# Designing a minibinder for oxidation resistance protein 1

The target is oxidation resistance protein 1 from Arcella intermedia.

Target sequence: MPMRFRDHNWKLLFNSSSDGTSLITFYSKLYDSGPTIILIEDKAGHVFGGYASEDWKVQPRYFGTGESFVFAVKPKFTVYNWTSANDYFIQANHHYIAMGGGTNGGYAFYLDSELHWGTSETSNTFLNRQLSSTKEFYCTVVEVWGFSI

Starting binder sequence: MSKEEENEEILEKLLKFLEKLKESGELNNEEKVKEVFKKAIEEAKKSEDPEELIEFLKFLQTIWAIAAPINPERTLQLIRRLISLFQESKKEQ

Co-folded model of the target and the binder:
Amino acid sequence: MPMRFRDHNWKLLFNSSSDGTSLITFYSKLYDSGPTIILIEDKAGHVFGGYASEDWKVQPRYFGTGESFVFAVKPKFTVYNWTSANDYFIQANHHYIAMGGGTNGGYAFYLDSELHWGTSETSNTFLNRQLSSTKEFYCTVVEVWGFSI
Amino acid sequence: MSKEEENEEILEKLLKFLEKLKESGELNNEEKVKEVFKKAIEEAKKSEDPEELIEFLKFLQTIWAIAAPINPERTLQLIRRLISLFQESKKEQ
């Protein structure tokens, strides 16, 4: 048996520098992707993101599973796993995307509909430190890796 | 050799071993890949102030476990990307 089937399974699905900054395009490129790794770079050069255990798709409530986590890569590397405090893993709608949440906490990260402006705060979900350079940040790149069927 | 140079050497060795497994068609060999990551983590434990590098190596191992069964060559590309980002942060300090 030859042959490889792998050229289309796990790959770079979206990069805002080449695909643009529209959430419409973001959802289209990630359609039926399953779990993903999202990387976000802010204007000050901080890089962070998350593992989203279910595909980024428009839904009315938080979704995903406790396999989800958030992390920082630059300037210092850290992983923040689920704390079991709530189930607020992933939120996605026509206006923004986010991971993490809670009544007295914020989003671990949040990006607006143009993938341009965002926030990062301590979430009850992951008890993460602020992932971005500032609490409110400007995003320069969003990059997503995932499955492509 | 500075800490940054030691960390860089550990990460480059990790990539070299994974590339070797790619060339021999063995990237799907879970035990061999696990051994490569284990050796890198053991080397990192010997360095001064090892916690960040160990956490990063375990993160790479987690990424490998998630993605590599489907496409190990593309997973190696992501591993290279993440290592590059990690090393950039150290050179900028």

All structures and binding effects described here come from computation, and none has been measured in a lab.

Step 1. What happens when the binder's Phe56, in helix 3, changes to Tyr? Prediction: The mutation is predicted to impair binding. Either ring rests against target Phe77, but binder Glu52 stops packing against that residue and binder Glu55 loses its hydrogen bond to the backbone of target Val79. The added hydroxyl may disturb a snug fit, and a new hydrogen bond from binder Asn71 to target Asn9 apparently cannot compensate. The starting sequence remains the working design.

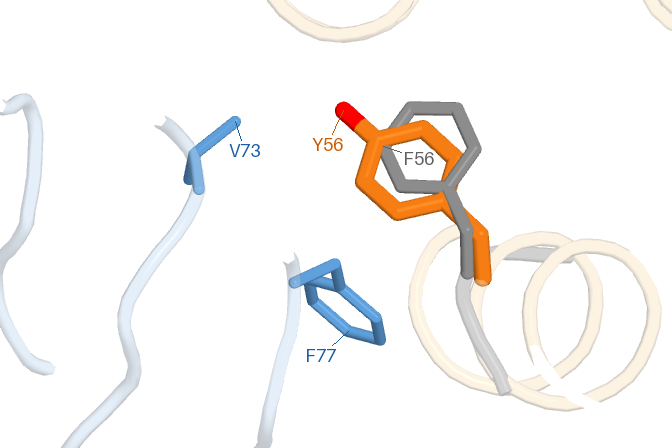
Phe56 to Tyr, with the old side chain in gray, the new one in orange, and target Val73 and Phe77 in blue. Only one of the repeated predictions is pictured each time, with dashes for its possible hydrogen bonds; the text follows the consensus of the predictions, so the two can differ.

Step 2. How does the binder fare with Phe86 to Trp and Glu92 to Ile, both in helix 4? Prediction: Together they are expected to impair binding, and neither is kept. Trp86 meets target Phe77 as Phe did, while Ile92 gives up a salt bridge with target Lys74 and only grazes it. The lost charge pair is a plausible cause, though the bulkier ring could also contribute.

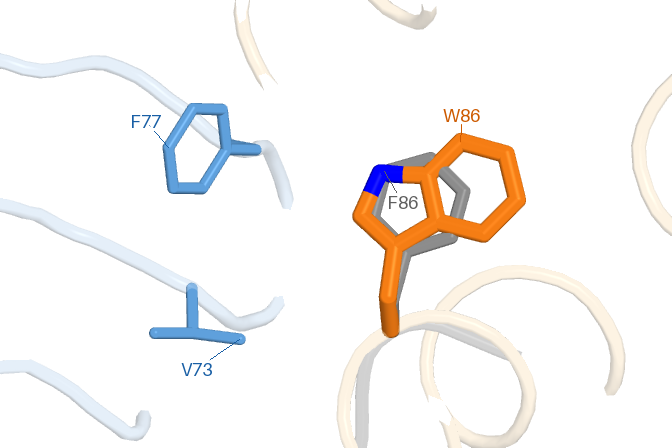
Phe86 to Trp beside target Val73 and Phe77.

Step 3. What does Leu85 to Glu do in the binder's helix 4? Prediction: Modelled binding is impaired, so Leu stays. Leucine lies against target Val47 and Lys74, whereas glutamate puts a negative charge near target Glu41. Trading nonpolar contact for repulsion between like charges probably explains the loss.

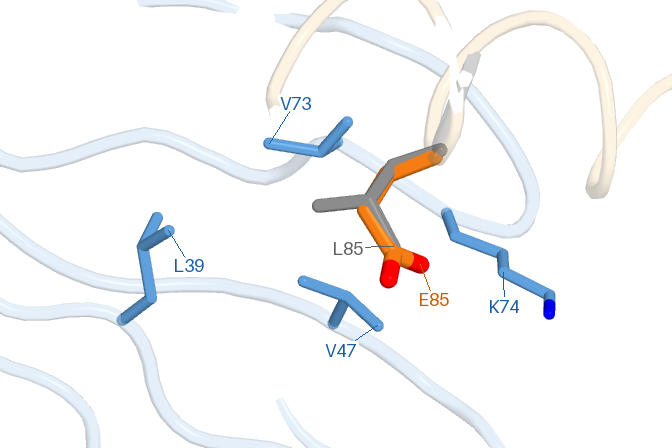
Leu85 to Glu among target Leu39, Val47, Val73 and Lys74.

Step 4. What about Arg74 to Ala, earlier in the same helix? Prediction: This mutation is predicted to improve binding, and it enters the working design. Both side chains touch target Trp10, so the contacts alone do not explain the gain. A small, helix-friendly residue may simply fit here more easily than a long, charged one.

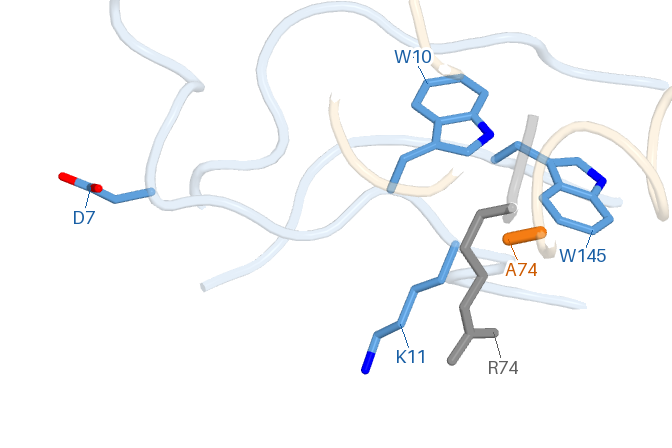
Arg74 to Ala with target Asp7, Trp10, Lys11 and Trp145.

Step 5. How does Leu78 to Val, in the binder's helix 4, affect the complex? Prediction: It impairs computed binding and is set aside. Valine keeps leucine's contact with target Trp145 and adds target Trp10. Nearby, binder Asn71 gains a hydrogen bond to the backbone of target His8, and binder Ala74 reaches target Asn9. These additions leave the loss unexplained, a reminder that more contacts need not mean a better fit.

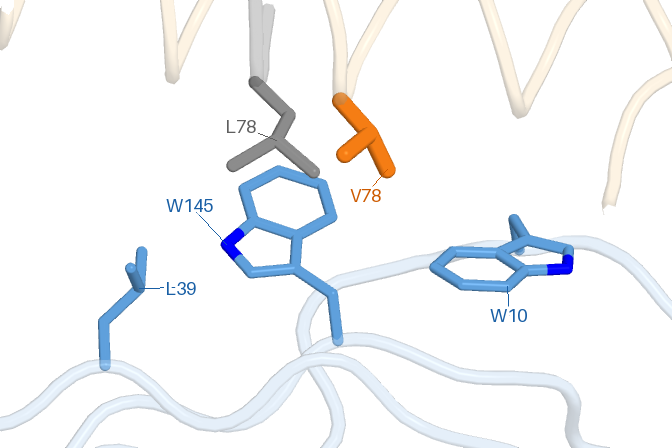
Leu78 to Val near target Trp10, Leu39 and Trp145.

Step 6. What follows from pairing Ile66 to Leu in the binder's helix 3 with Ser89 to Ala in helix 4? Prediction: Binding is expected to improve, and both mutations carry forward. Leu66 sits against target Tyr51, as Ile did. Ala89 stays against target Lys74 and Pro75 but lacks serine's hydrogen bond to the Pro75 backbone, while binder Asn71 gains contact with target Phe147. That hydrogen bond seems dispensable, although neither mutation can be credited alone.

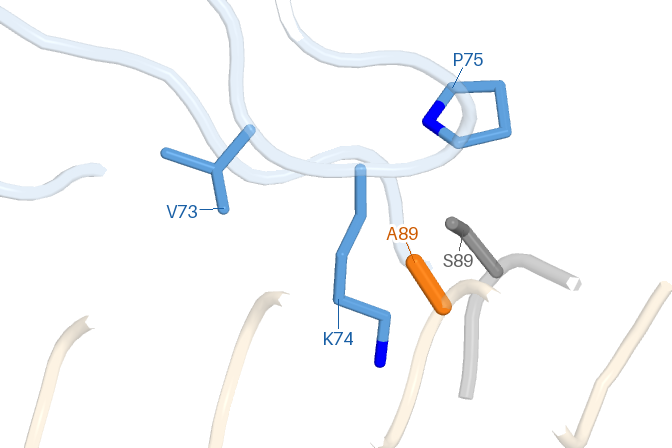
Ser89 to Ala alongside target Val73, Lys74 and Pro75.

Step 7. With Leu66 and Ala89 in the binder, what does Leu78 to Val do? Prediction: This time it is predicted to improve binding, and it joins the working design. Leu78 now lies among target Ile37, Trp145 and Phe147, and valine keeps these partners. Binder Glu55 gains contact with target Val79 and binder Leu85 with target Leu39, while binder Ile63 eases away from target Ile37. The shorter side chain may let the helices settle better in this setting. Compared with step 5, the same mutation has the opposite effect on a different background.

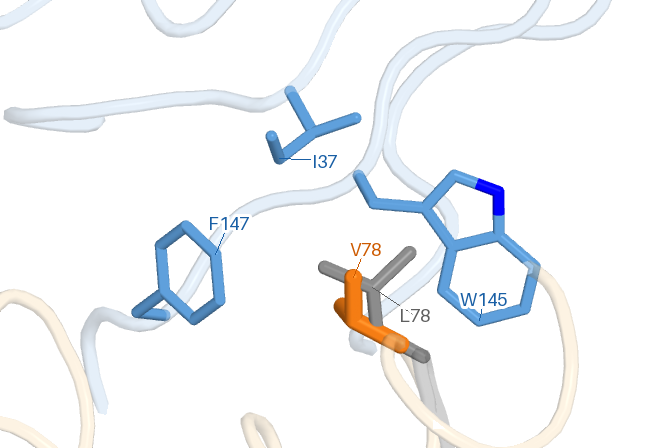
Leu78 to Val with target Ile37, Trp145 and Phe147.

Step 8. What is the effect of Glu55 to Ala in the binder's helix 3? Prediction: Computed binding is essentially unchanged, and the working design keeps Glu. Alanine still touches target Phe77 but no longer reaches target Val79, suggesting that neither the charge nor the extra reach matters much here.

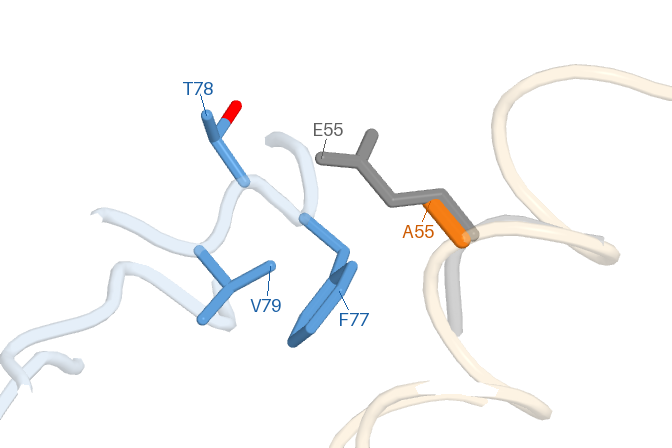
Glu55 to Ala next to target Phe77, Thr78 and Val79.

Step 9. How does the binder respond to Phe59 to Glu in helix 3 plus Glu88 to Asp in helix 4? Prediction: The pair is predicted to impair binding severely and is dropped. Phe59 nestles among target Phe69, Phe71, Phe77 and Val79, of which Glu59 retains only Val79. The shorter Asp88 loses the salt bridge to target Lys74. The binder also shifts, taking its Glu52 and Glu55 off target Phe77 and pairing its Glu73 with target Arg6. A charge in an aromatic patch is likely costly, but its effect cannot be separated from that of Asp88.

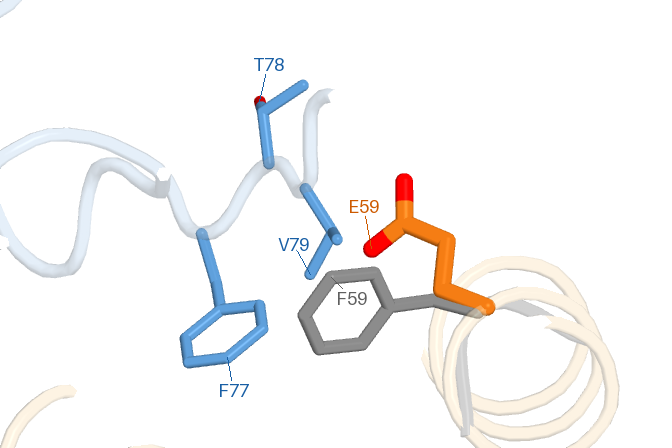
Phe59 to Glu near target Phe77, Thr78 and Val79, with the old binder overlaid on the new pose.

Step 10. What comes of Glu4 to Ala in the binder's helix 1? Prediction: Binding is expected to stay about the same, and the mutation is not adopted. Neither residue makes lasting contact with the target, which fits the neutral result.

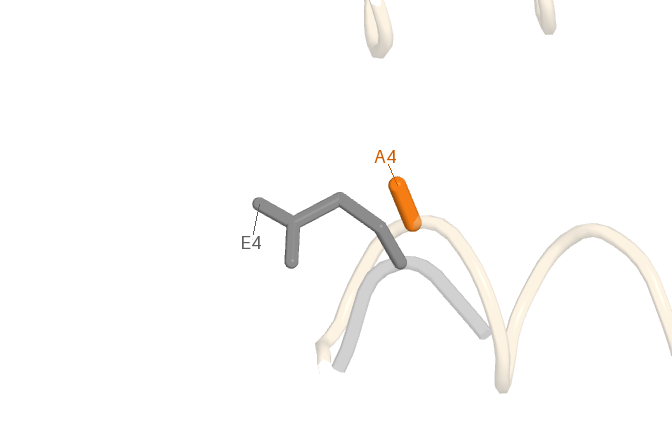
Glu4 to Ala, with no target residue close enough to show.

Step 11. What if the binder takes Phe56 to Leu in helix 3 and Phe86 to Tyr in helix 4? Prediction: The combination impairs modelled binding, so both phenylalanines remain. Each replacement still meets target Phe77, but binder Glu55 loses touch with target Val79. The shape of the packing around Phe77 may matter, though either mutation could be responsible.

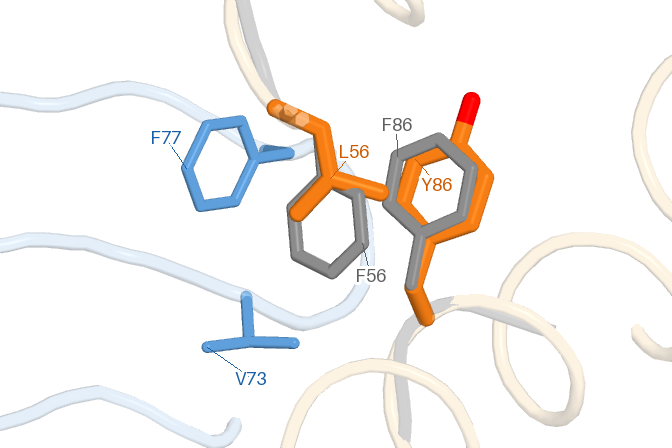
Phe86 to Tyr and Phe56 to Leu with target Val73 and Phe77.

Step 12. Where does Thr75 to Ala, in helix 4, leave the binder? Prediction: Binding is predicted to be greatly impaired, and Thr is retained. Threonine only brushes target Phe147, and alanine has no stable target contact. Elsewhere, binder Asn71 loses its hydrogen bond to the Phe147 backbone, and binder Glu55 and Leu66 part from target Val79 and Glu67 respectively, although binder Ile63 regains target Ile37. Thr75 may act indirectly, perhaps by positioning the loop that carries Asn71.

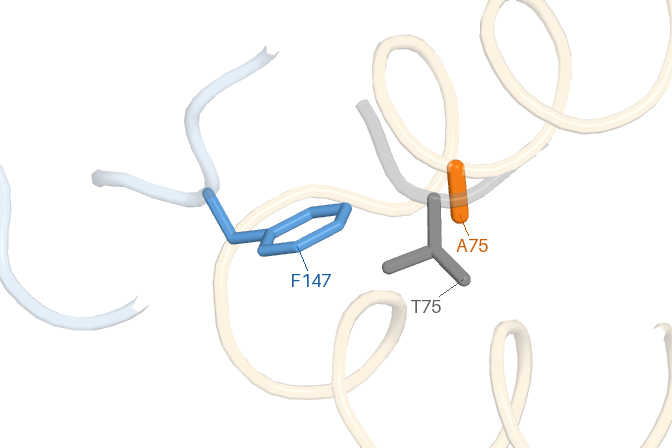
Thr75 to Ala beside target Phe147.

Step 13. How does Phe56 to Ile play out in the binder's helix 3? Prediction: It sharply impairs predicted binding and is discarded. Isoleucine still touches target Phe77, yet binder Glu52, Glu55 and Ala89 lose their packing against target Phe77, Val79 and Pro75 respectively. Taken with the Tyr and Leu variants, this suggests that the site prefers a plain, flat ring and that hydrophobicity alone is not enough.

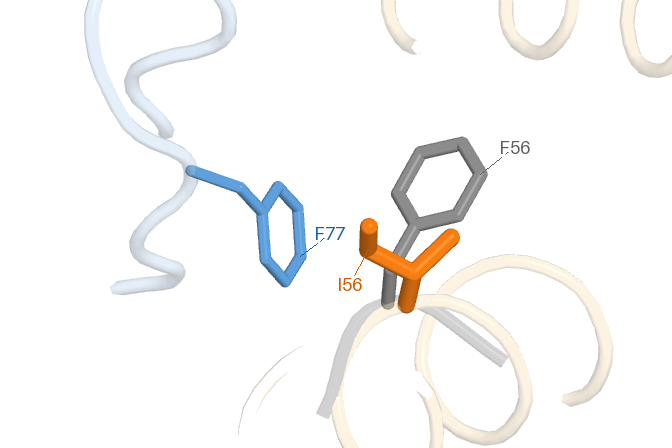
Phe56 to Ile next to target Phe77.

Step 14. What does Ile70 to Arg bring at the end of the binder's helix 3? Prediction: Modelled binding holds roughly level, and the working design keeps Ile. Arginine preserves the contacts with target Pro35 and Phe147, possibly through the nonpolar stretch of its side chain. Binder Asn71 loses its hydrogen bond to the Phe147 backbone here too, so that loss alone is unlikely to explain step 12.

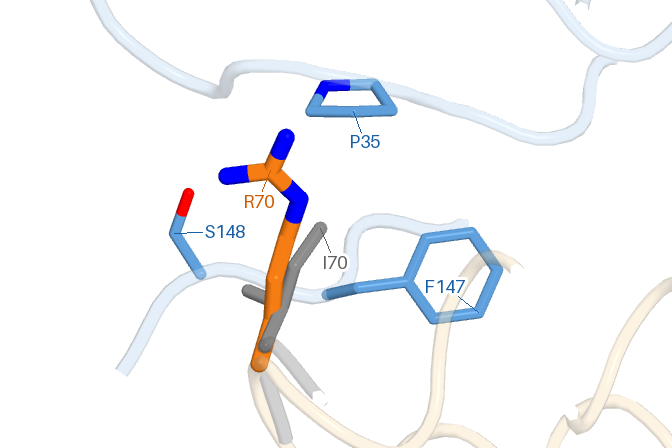
Ile70 to Arg with target Pro35, Phe147 and Ser148.

Step 15. What results from Ile63 to Pro, within the binder's helix 3? Prediction: The mutation is expected to impair binding badly and is left out. Isoleucine makes only glancing contact with target Ile37 and Phe69, and proline makes none that persists. The binder changes position, and its Ile70, Asn71 and Ala74 lose interactions with target Pro35, Phe147 and Lys11 respectively. Proline cannot donate a backbone hydrogen bond, so it probably distorts the helix that presents Phe56 and Phe59.

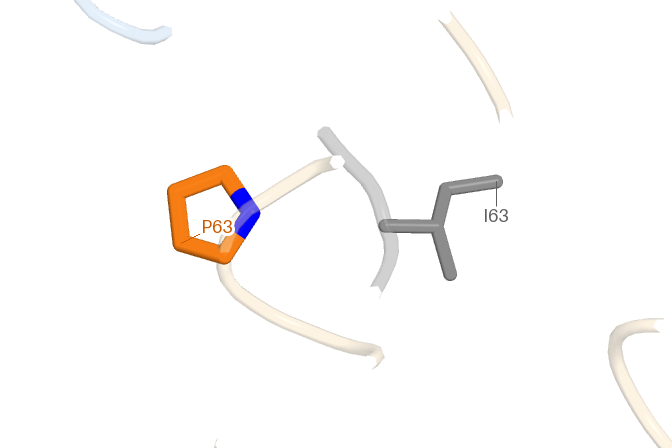
Ile63 to Pro, with the old binder overlaid on the new pose and no target residue near enough to draw.

The best design overall is the working design reached in step 7, carrying Ile66 to Leu, Arg74 to Ala, Leu78 to Val and Ser89 to Ala. It is predicted to bind far better than the start, and its interface is modelled with confidence.

Final binder sequence: MSKEEENEEILEKLLKFLEKLKESGELNNEEKVKEVFKKAIEEAKKSEDPEELIEFLKFLQTIWALAAPINPEATLQVIRRLISLFQEAKKEQ

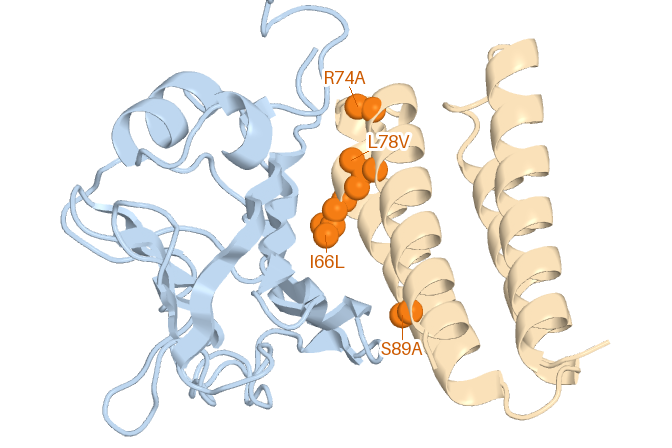
The final complex, with the target in pale blue, the binder in pale orange and the side chains that differ from the start as orange spheres.

For this target, the predictions favor two intact helices that present closely fitting nonpolar side chains to an aromatic surface. Binder Phe59 sits among target Phe69, Phe71, Phe77 and Val79, while binder Phe56 and Phe86 also meet Phe77. The evidence for phenylalanine is most direct at position 56. Near target Trp145 and Phe147, compact residues are favored: Ala at binder position 74 and, once Leu66 and Ala89 are present, Val at 78.

Around this core, the favored design pairs opposite charges, binder Arg81 with target Glu143 and binder Glu88 and Glu92 with target Lys74. It also keeps a nonpolar Leu85, and Thr75 despite its slight contact. Binder positions 4, 55 and 70 tolerate the replacements tried. The predictions argue against an acidic side chain near target Glu41, a proline inside helix 3 and, on the evidence of paired mutations, placing a charge in the phenylalanine patch or giving up the salt bridges to target Lys74.